User: How can a small helical binder cover a site where oily side chains and exposed backbone lie among charged residues, which are costly to strip of water? The target is a DUF1857-domain-containing protein from Magnaporthales.

Target sequence: MVTTLHHAHTEPINPPGAEPALTREQVWAGLQRKVRSPAEFVPVIDSYHILSEAGDVVTRTVQFKPNFGPEGKITEVCTSYHPTQILYEMDTGDKVSNVISAGPTGEPTDLFLTYVFDLQNPKGDTESNAKVAKAAVVGTITKIRQLAKEGKI

Starting minibinder, 77 residues: NEESPEFKKELEELEKEMEEFLKKVVEEQGVDFEEFKDDLTSVERMLLLFIFYYAKIAGDMEGARNAFVELIKKKRQ

The two are predicted to dock like this:
Amino acid sequence: MVTTLHHAHTEPINPPGAEPALTREQVWAGLQRKVRSPAEFVPVIDSYHILSEAGDVVTRTVQFKPNFGPEGKITEVCTSYHPTQILYEMDTGDKVSNVISAGPTGEPTDLFLTYVFDLQNPKGDTESNAKVAKAAVVGTITKIRQLAKEGKI
Amino acid sequence: NEESPEFKKELEELEKEMEEFLKKVVEEQGVDFEEFKDDLTSVERMLLLFIFYYAKIAGDMEGARNAFVELIKKKRQ
């Protein structure tokens, strides 16, 4: 029997006091960097290898540190829908989406980052996985803002 | 293609730093660190590592401490 978890978490990209404010294109560039250099964003990744890049599709393998995720190498197909979404499809049957959405004011920097998780047989309970999801979204934004400060995106 | 020895060393150092930080916070809460560490699930360990890493990037170690305290208190309930 397959136990599934479907969860989404959203954070503002430019909350009050955010410095520098990130543009959609900076956030997109950061997510593209995450696709090709995931260990900079996900500290539990032990190693990764880019298998191919063809158009908007990047195929990679990822291996997690022992006791921090699935055992063995995971093949991921990452499909980019510029300038809004990246869909990650894992050979485990798991899916994750990264979505950049506009906020209610319509201002260019009124932006939100949402991760959607569709997991097969998740480890840990629902509450713990929700906290990890929040940390992943907040952490991605934090890393992208730091890269922007450093002039790397 | 991220398999350089320097990359793996950085990850090991991060995990060690996080554990030292956790030990300090756990002991400040009057809790035995080795017993607490043995009770952590893999998801909880991942969460603590994420919080620690991103707090270092943001320069917000007080926020990391507060989040660690919250988890410690919740597990003891």

Expert: It has to fit the nonpolar surface while leaving polar groups with either water or a partner. Every structure and outcome here is computed rather than measured, with effects on binding estimated from modelled interfaces.

User: Taking the starting binder as the parent sequence, what do L14->F and L47->P do together?

Expert: L14 in helix 1 grazes target P43, and L47 in helix 3 rests against target K131 and V132. The calculation disfavors this mutant and finds no reliable pose. Proline probably disrupts helix 3, though the bulkier phenylalanine may contribute.

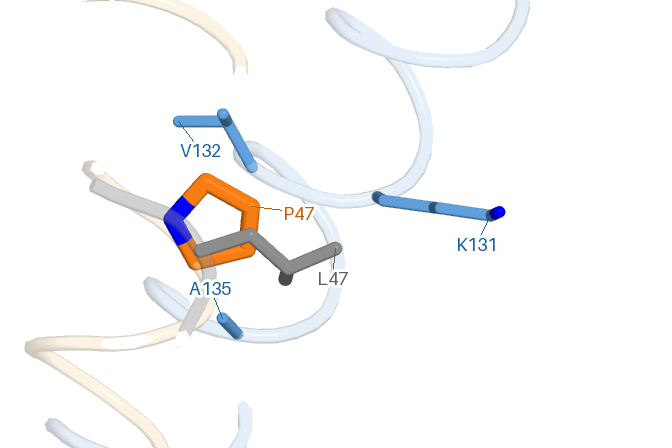
L47->P near target K131, V132 and A135, with the old side chain gray, the new one orange and target residues blue. Here and below, any dashes link polar atoms that lie close in one sampled model; only those that persist from model to model count as bonds in the text.

User: What about K8->R with M46->L?

Expert: K8 in helix 1 forms a salt bridge with target D46, while M46 in helix 3 contacts target V44. The pair is disfavored, and its placement is uncertain. Arginine keeps the charge, so suspicion leans toward branched leucine replacing flexible methionine.

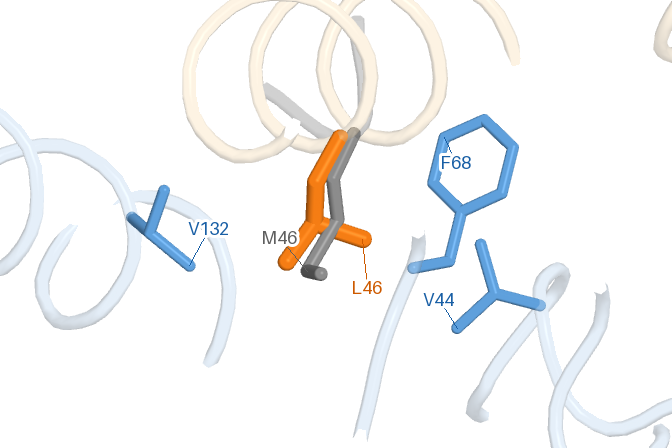
M46->L beside target V44, F68 and V132.

User: And E2->W with S42->L?

Expert: E2 in the N-terminal loop brushes target Y48, and S42 in helix 3 skims target N67 and F68. The calculation is indifferent, so the parent sequence stays. L42 packs against target N67, F68, G69 and K123, while W2 only grazes target R33 and E40. The added contact brings no evident gain.

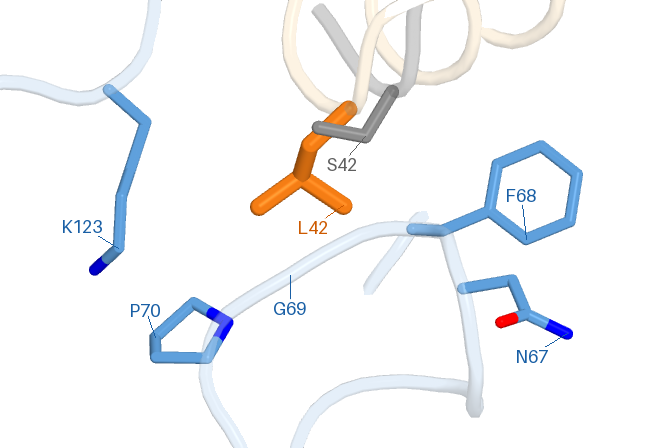
S42->L with target N67, F68, G69 and K123.

User: How do K8->E and I57->A fare?

Expert: K8 pairs with target D46, and I57 in helix 3 lies against target T142 and Q146. This mutant is strongly disfavored, with no dependable pose. Glutamate could repel D46 and alanine could leave a gap, but the effects cannot be separated.

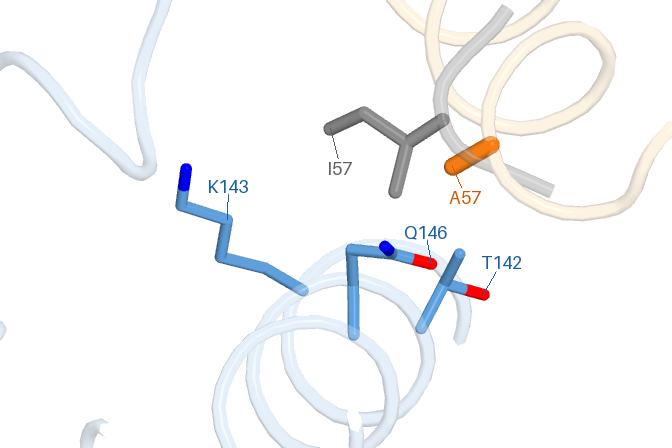
I57->A, overlaid on the parent pose, near target T142, K143 and Q146.

User: What does L47->N do alone?

Expert: L47 covers target K131 and V132. The calculation strongly disfavors the swap and cannot place the binder confidently. A polar amide probably makes a poor partner for valine and the hydrocarbon stretch of lysine.

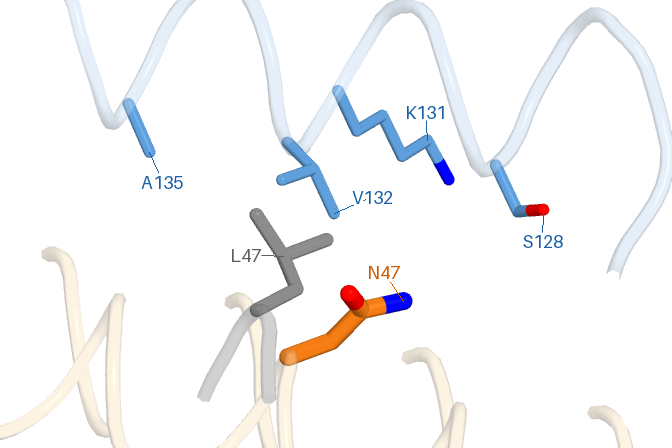
L47->N among target S128, K131, V132 and A135.

User: What if M46->I comes with A58->H?

Expert: M46 sits on target V44, and A58 in helix 3 just reaches target T142. The combination is strongly disfavored, leaving no trustworthy pose. Isoleucine, like leucine, may be the wrong shape at 46, or histidine may crowd its neighbors.

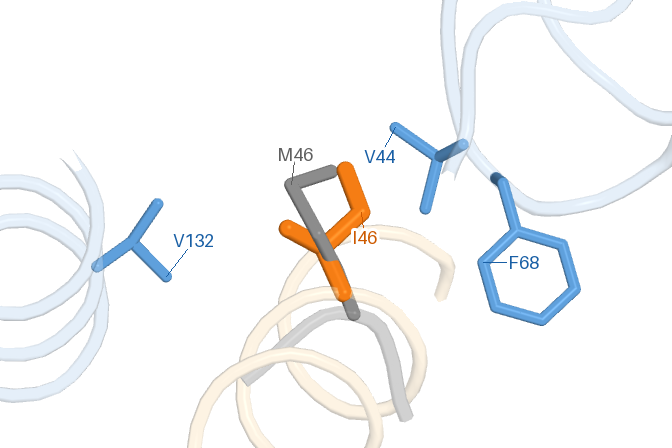
M46->I near target V44, F68 and V132.

User: How about Y54->L and I57->E?

Expert: Y54 in helix 3 hydrogen-bonds to the backbone of target F41 and lies over target G139; I57 meets target T142 and Q146. The calculation disfavors the pair, and the new contacts are unresolved. The lost hydrogen bond or the charge at 57 could be responsible.

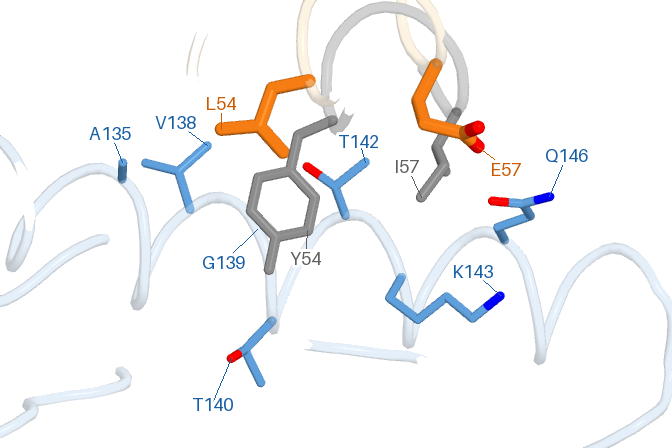
Y54->L and I57->E with target A135, G139, T142 and Q146.

User: And S42->E with V43->E?

Expert: S42 lightly touches target N67 and F68, while its neighbor V43 nestles against target K123 and S128. This mutant is heavily disfavored and has no settled pose. Partly burying two carboxylates may cost more than the nearby lysine can repay.

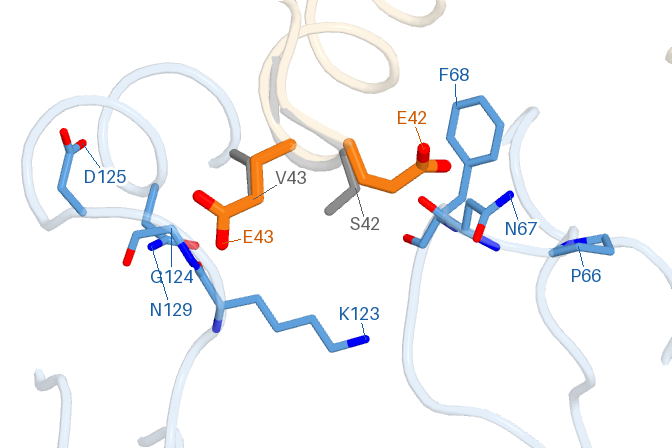
S42->E and V43->E, overlaid on the parent pose, near target N67, F68, K123 and D125.

User: What happens with E2->V and M46->L?

Expert: E2 has only glancing contact with target Y48, and M46 leans on target V44. The calculation disfavors this mutant, giving no reliable placement. All three mutants replacing M46 lose ground, which suggests its unbranched chain matters, although each carries a second swap.

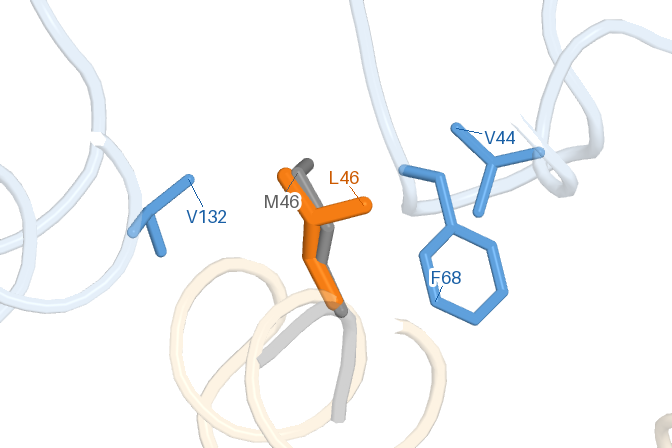
M46->L alongside target V44, F68 and V132.

User: What about L11->Y with V43->S?

Expert: L11 in helix 1 skirts target P43, I45, D46 and K65; V43 contacts target K123 and S128. These swaps are disfavored, and the pose is unclear. Tyrosine may be too large, or serine may give up useful nonpolar contact.

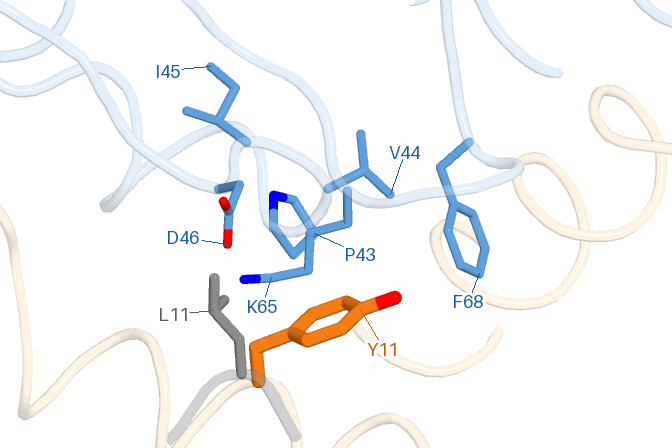
L11->Y near target P43, I45, D46 and K65.

User: And N1->Q with Y53->R?

Expert: N1, at the binder's tip, touches and hydrogen-bonds to target H49. Y53 in helix 3 bonds to the backbone of target E40 and rests on target P43. The mutant is neither favored nor disfavored, so it is not kept. Q1 makes a backbone hydrogen bond with H49, and R53 preserves both of tyrosine's contacts, though near the like charge of target K143. Binder Y54 gains target T142 while binder K8 loses its salt bridge, perhaps an even trade.

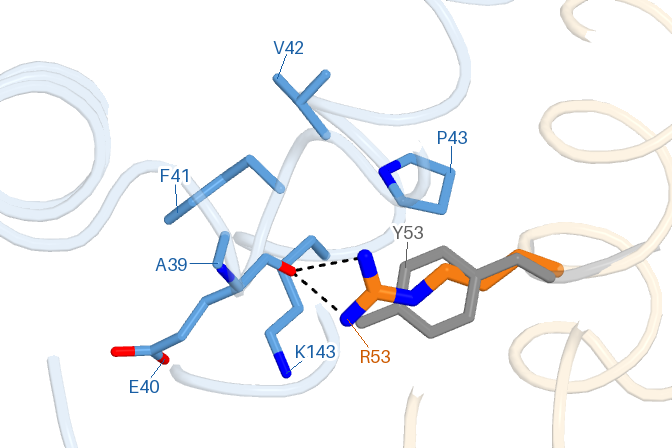
Y53->R with target E40, P43 and K143.

User: How do Y54->H and I57->D compare?

Expert: Y54 reaches target G139 and the F41 backbone, and I57 covers target T142 and Q146. The calculation disfavors them, with no convincing pose. Aspartate is short, charged and poor at forming helices, a plausible cause, though histidine may share the blame.

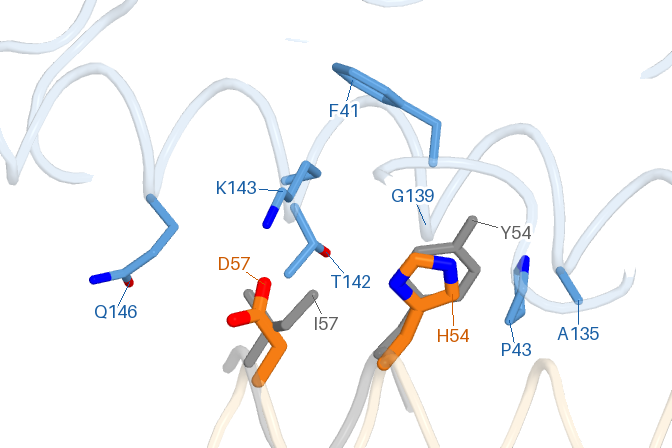
Y54->H and I57->D near target F41, G139, T142 and Q146.

User: What about Y53->R with Y54->T?

Expert: The tyrosines bond to the target backbone at E40 and F41 and cover target P43 and G139. The calculation strongly favors this mutant, which becomes the parent sequence. R53 hydrogen-bonds to the backbone of target A39 and E40 and lies along E40 and P43, still near K143. T54 fits against target G139 and T142. Binder K8 loses its salt bridge, and binder F50 loses target V44.

Since Y53->R changes little alongside N1->Q, compact threonine may be what lets the helix seat better, but it may need the arginine beside it.

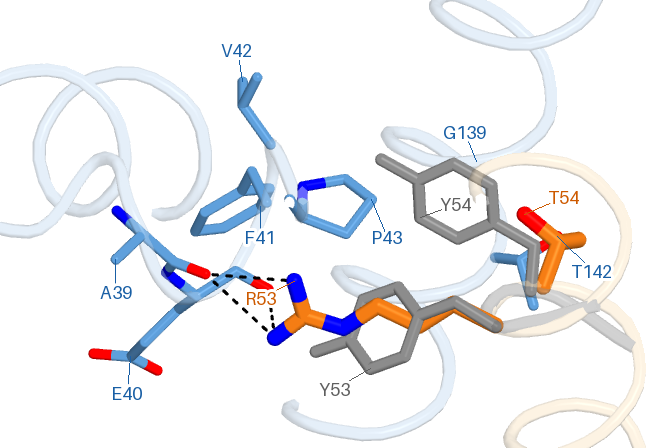
Y53->R and Y54->T with target A39, E40, P43, G139 and T142.

User: What do M18->Y and F50->M do to that sequence?

Expert: M18 in helix 1 has no lasting target contact, while F50 in helix 3 sits among target V42, P43, A135 and A136. The pair is favored and carried forward. Y18 reaches target F68, and M50 exchanges target V42 for V132. Binder L49 gains target K65, while R53 stops packing against target E40. Either the aromatic contact or methionine's adaptable shape could explain the gain.

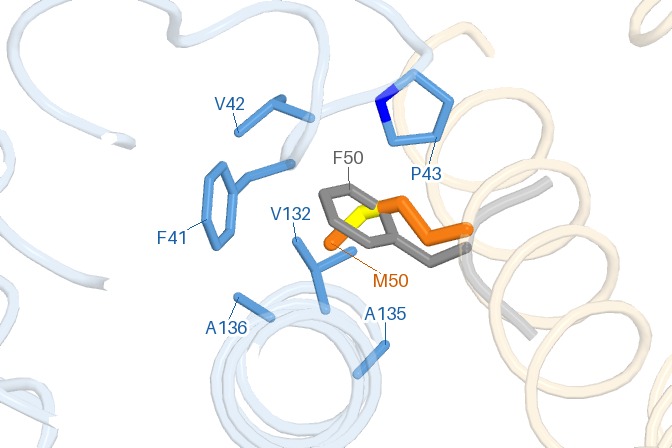
F50->M among target V42, P43, V132, A135 and A136.

User: And E3->L alone?

Expert: In the current parent sequence, loop residue E3 only brushes target S47 and Y48. The calculation shows no real preference, and glutamate stays. Leucine settles against Y48, apparently too little to matter.

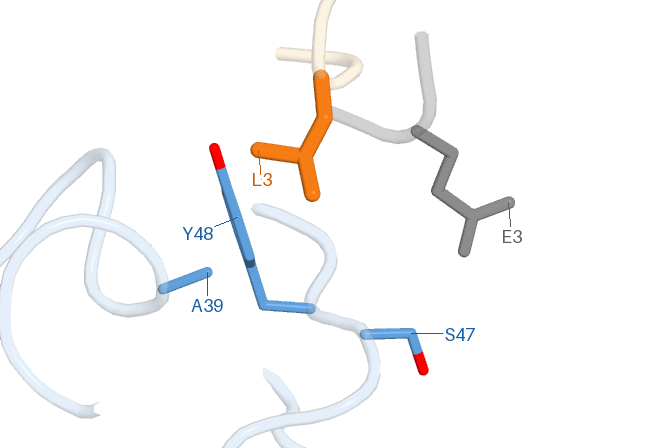
E3->L beside target A39, S47 and Y48.

User: What about T54->N with I57->N?

Expert: T54 contacts target G139 and T142, and I57 contacts target T142 and Q146. This mutant is disfavored by the calculation. N54 shifts to target V138 and bonds to the backbone of target A135, N57 keeps only T142, and binder L49 loses target K65. The new hydrogen bond seems not to repay the lost packing.

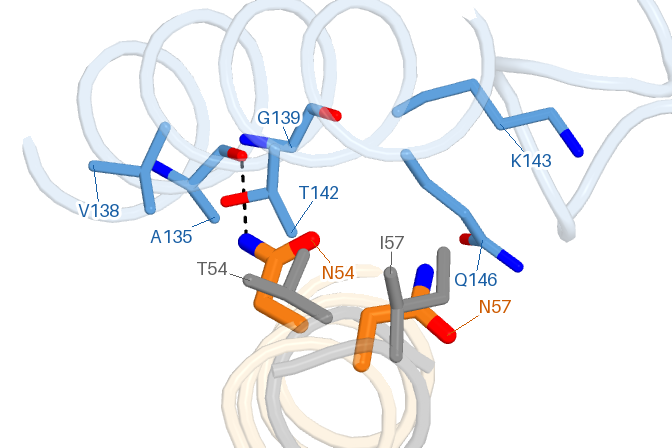
T54->N and I57->N with target A135, V138, G139, T142 and Q146.

User: How does E3->M fare?

Expert: E3 still just grazes target S47 and Y48. The calculation favors this swap, and it joins the parent sequence. M3 lies against target A39, D46 and Y48. Binder N1 gains target S47, and both N1 and E2 hydrogen-bond to the Y48 backbone, although binder L49 and M50 lose target K65 and V132, respectively. Methionine's longer reach may anchor the loop along the target strand as leucine does not.

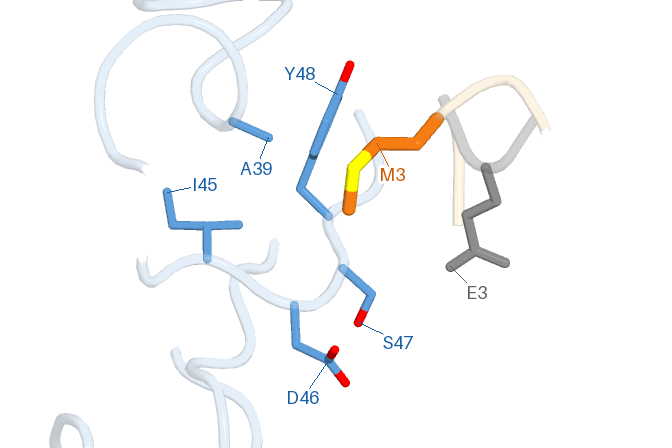
E3->M near target A39, D46, S47 and Y48.

User: And M3->R with E44->R?

Expert: M3 touches target A39, D46 and Y48, while E44 in helix 3 scarcely meets target S128. The pair is strongly disfavored. R3 keeps A39 and D46 and bonds to the target backbone at I45 and D46, but leaves Y48 and approaches positively charged target K65. The binder loop loses its hydrogen bonds to Y48, and R44 finds no steady partner. Repulsion and a loosened loop probably outweigh packing gained elsewhere, though R44 may also contribute.

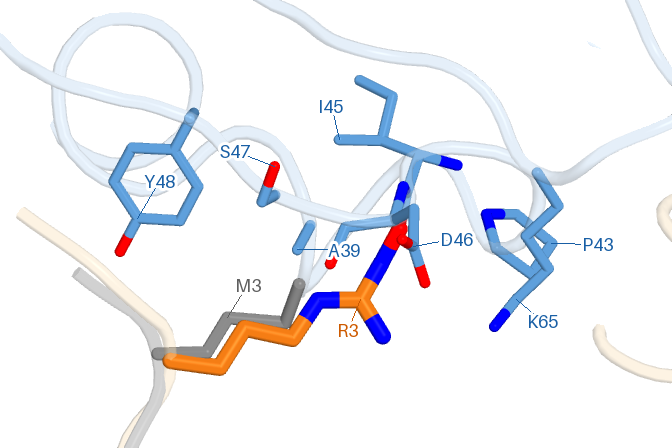
M3->R with target A39, I45, D46, Y48 and K65.

User: Which sequence ranks highest overall?

Expert: It carries E3->M, M18->Y, F50->M, Y53->R and Y54->T. The calculation strongly favors it over the start and models its interface confidently.

Best sequence: NEMSPEFKKELEELEKEYEEFLKKVVEEQGVDFEEFKDDLTSVERMLLLMIFRTAKIAGDMEGARNAFVELIKKKRQ

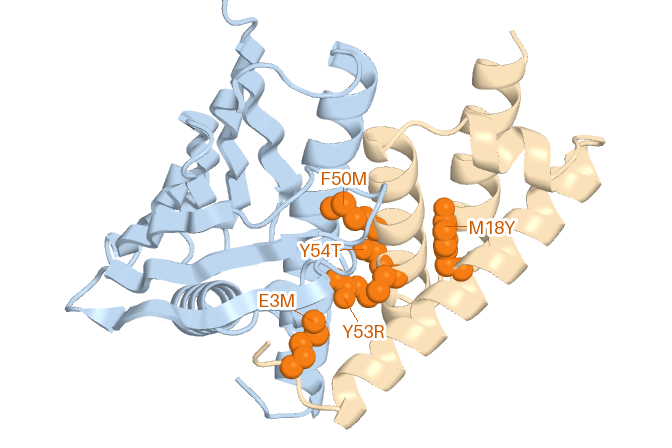
The whole final complex, with the target pale blue, the binder pale orange and side chains that differ from the start as orange spheres.

User: What does this target want from a binder?

Expert: The predictions favor a largely nonpolar face on helix 3: M46 against target V44, F64 and F68; L47 against target K131 and V132; L49 and M50 around target P43; and V43 and I57 at either end. Leucine at 47 has the clearest support, since the other swaps on that face come in pairs.

They also favor arginine at 53, bonding to the target E40 backbone, together with compact threonine at 54 over target G139 and T142. Methionine at 3 appears to hold the N-terminal loop beside target Y48. At the rim, binder E15 and K74 form salt bridges with target K65 and E127.

The predictions argue against asparagine at 47 and, less directly, against proline there, branched residues at 46, small or polar ones at 43 and 57, and arginine at 3 near target K65.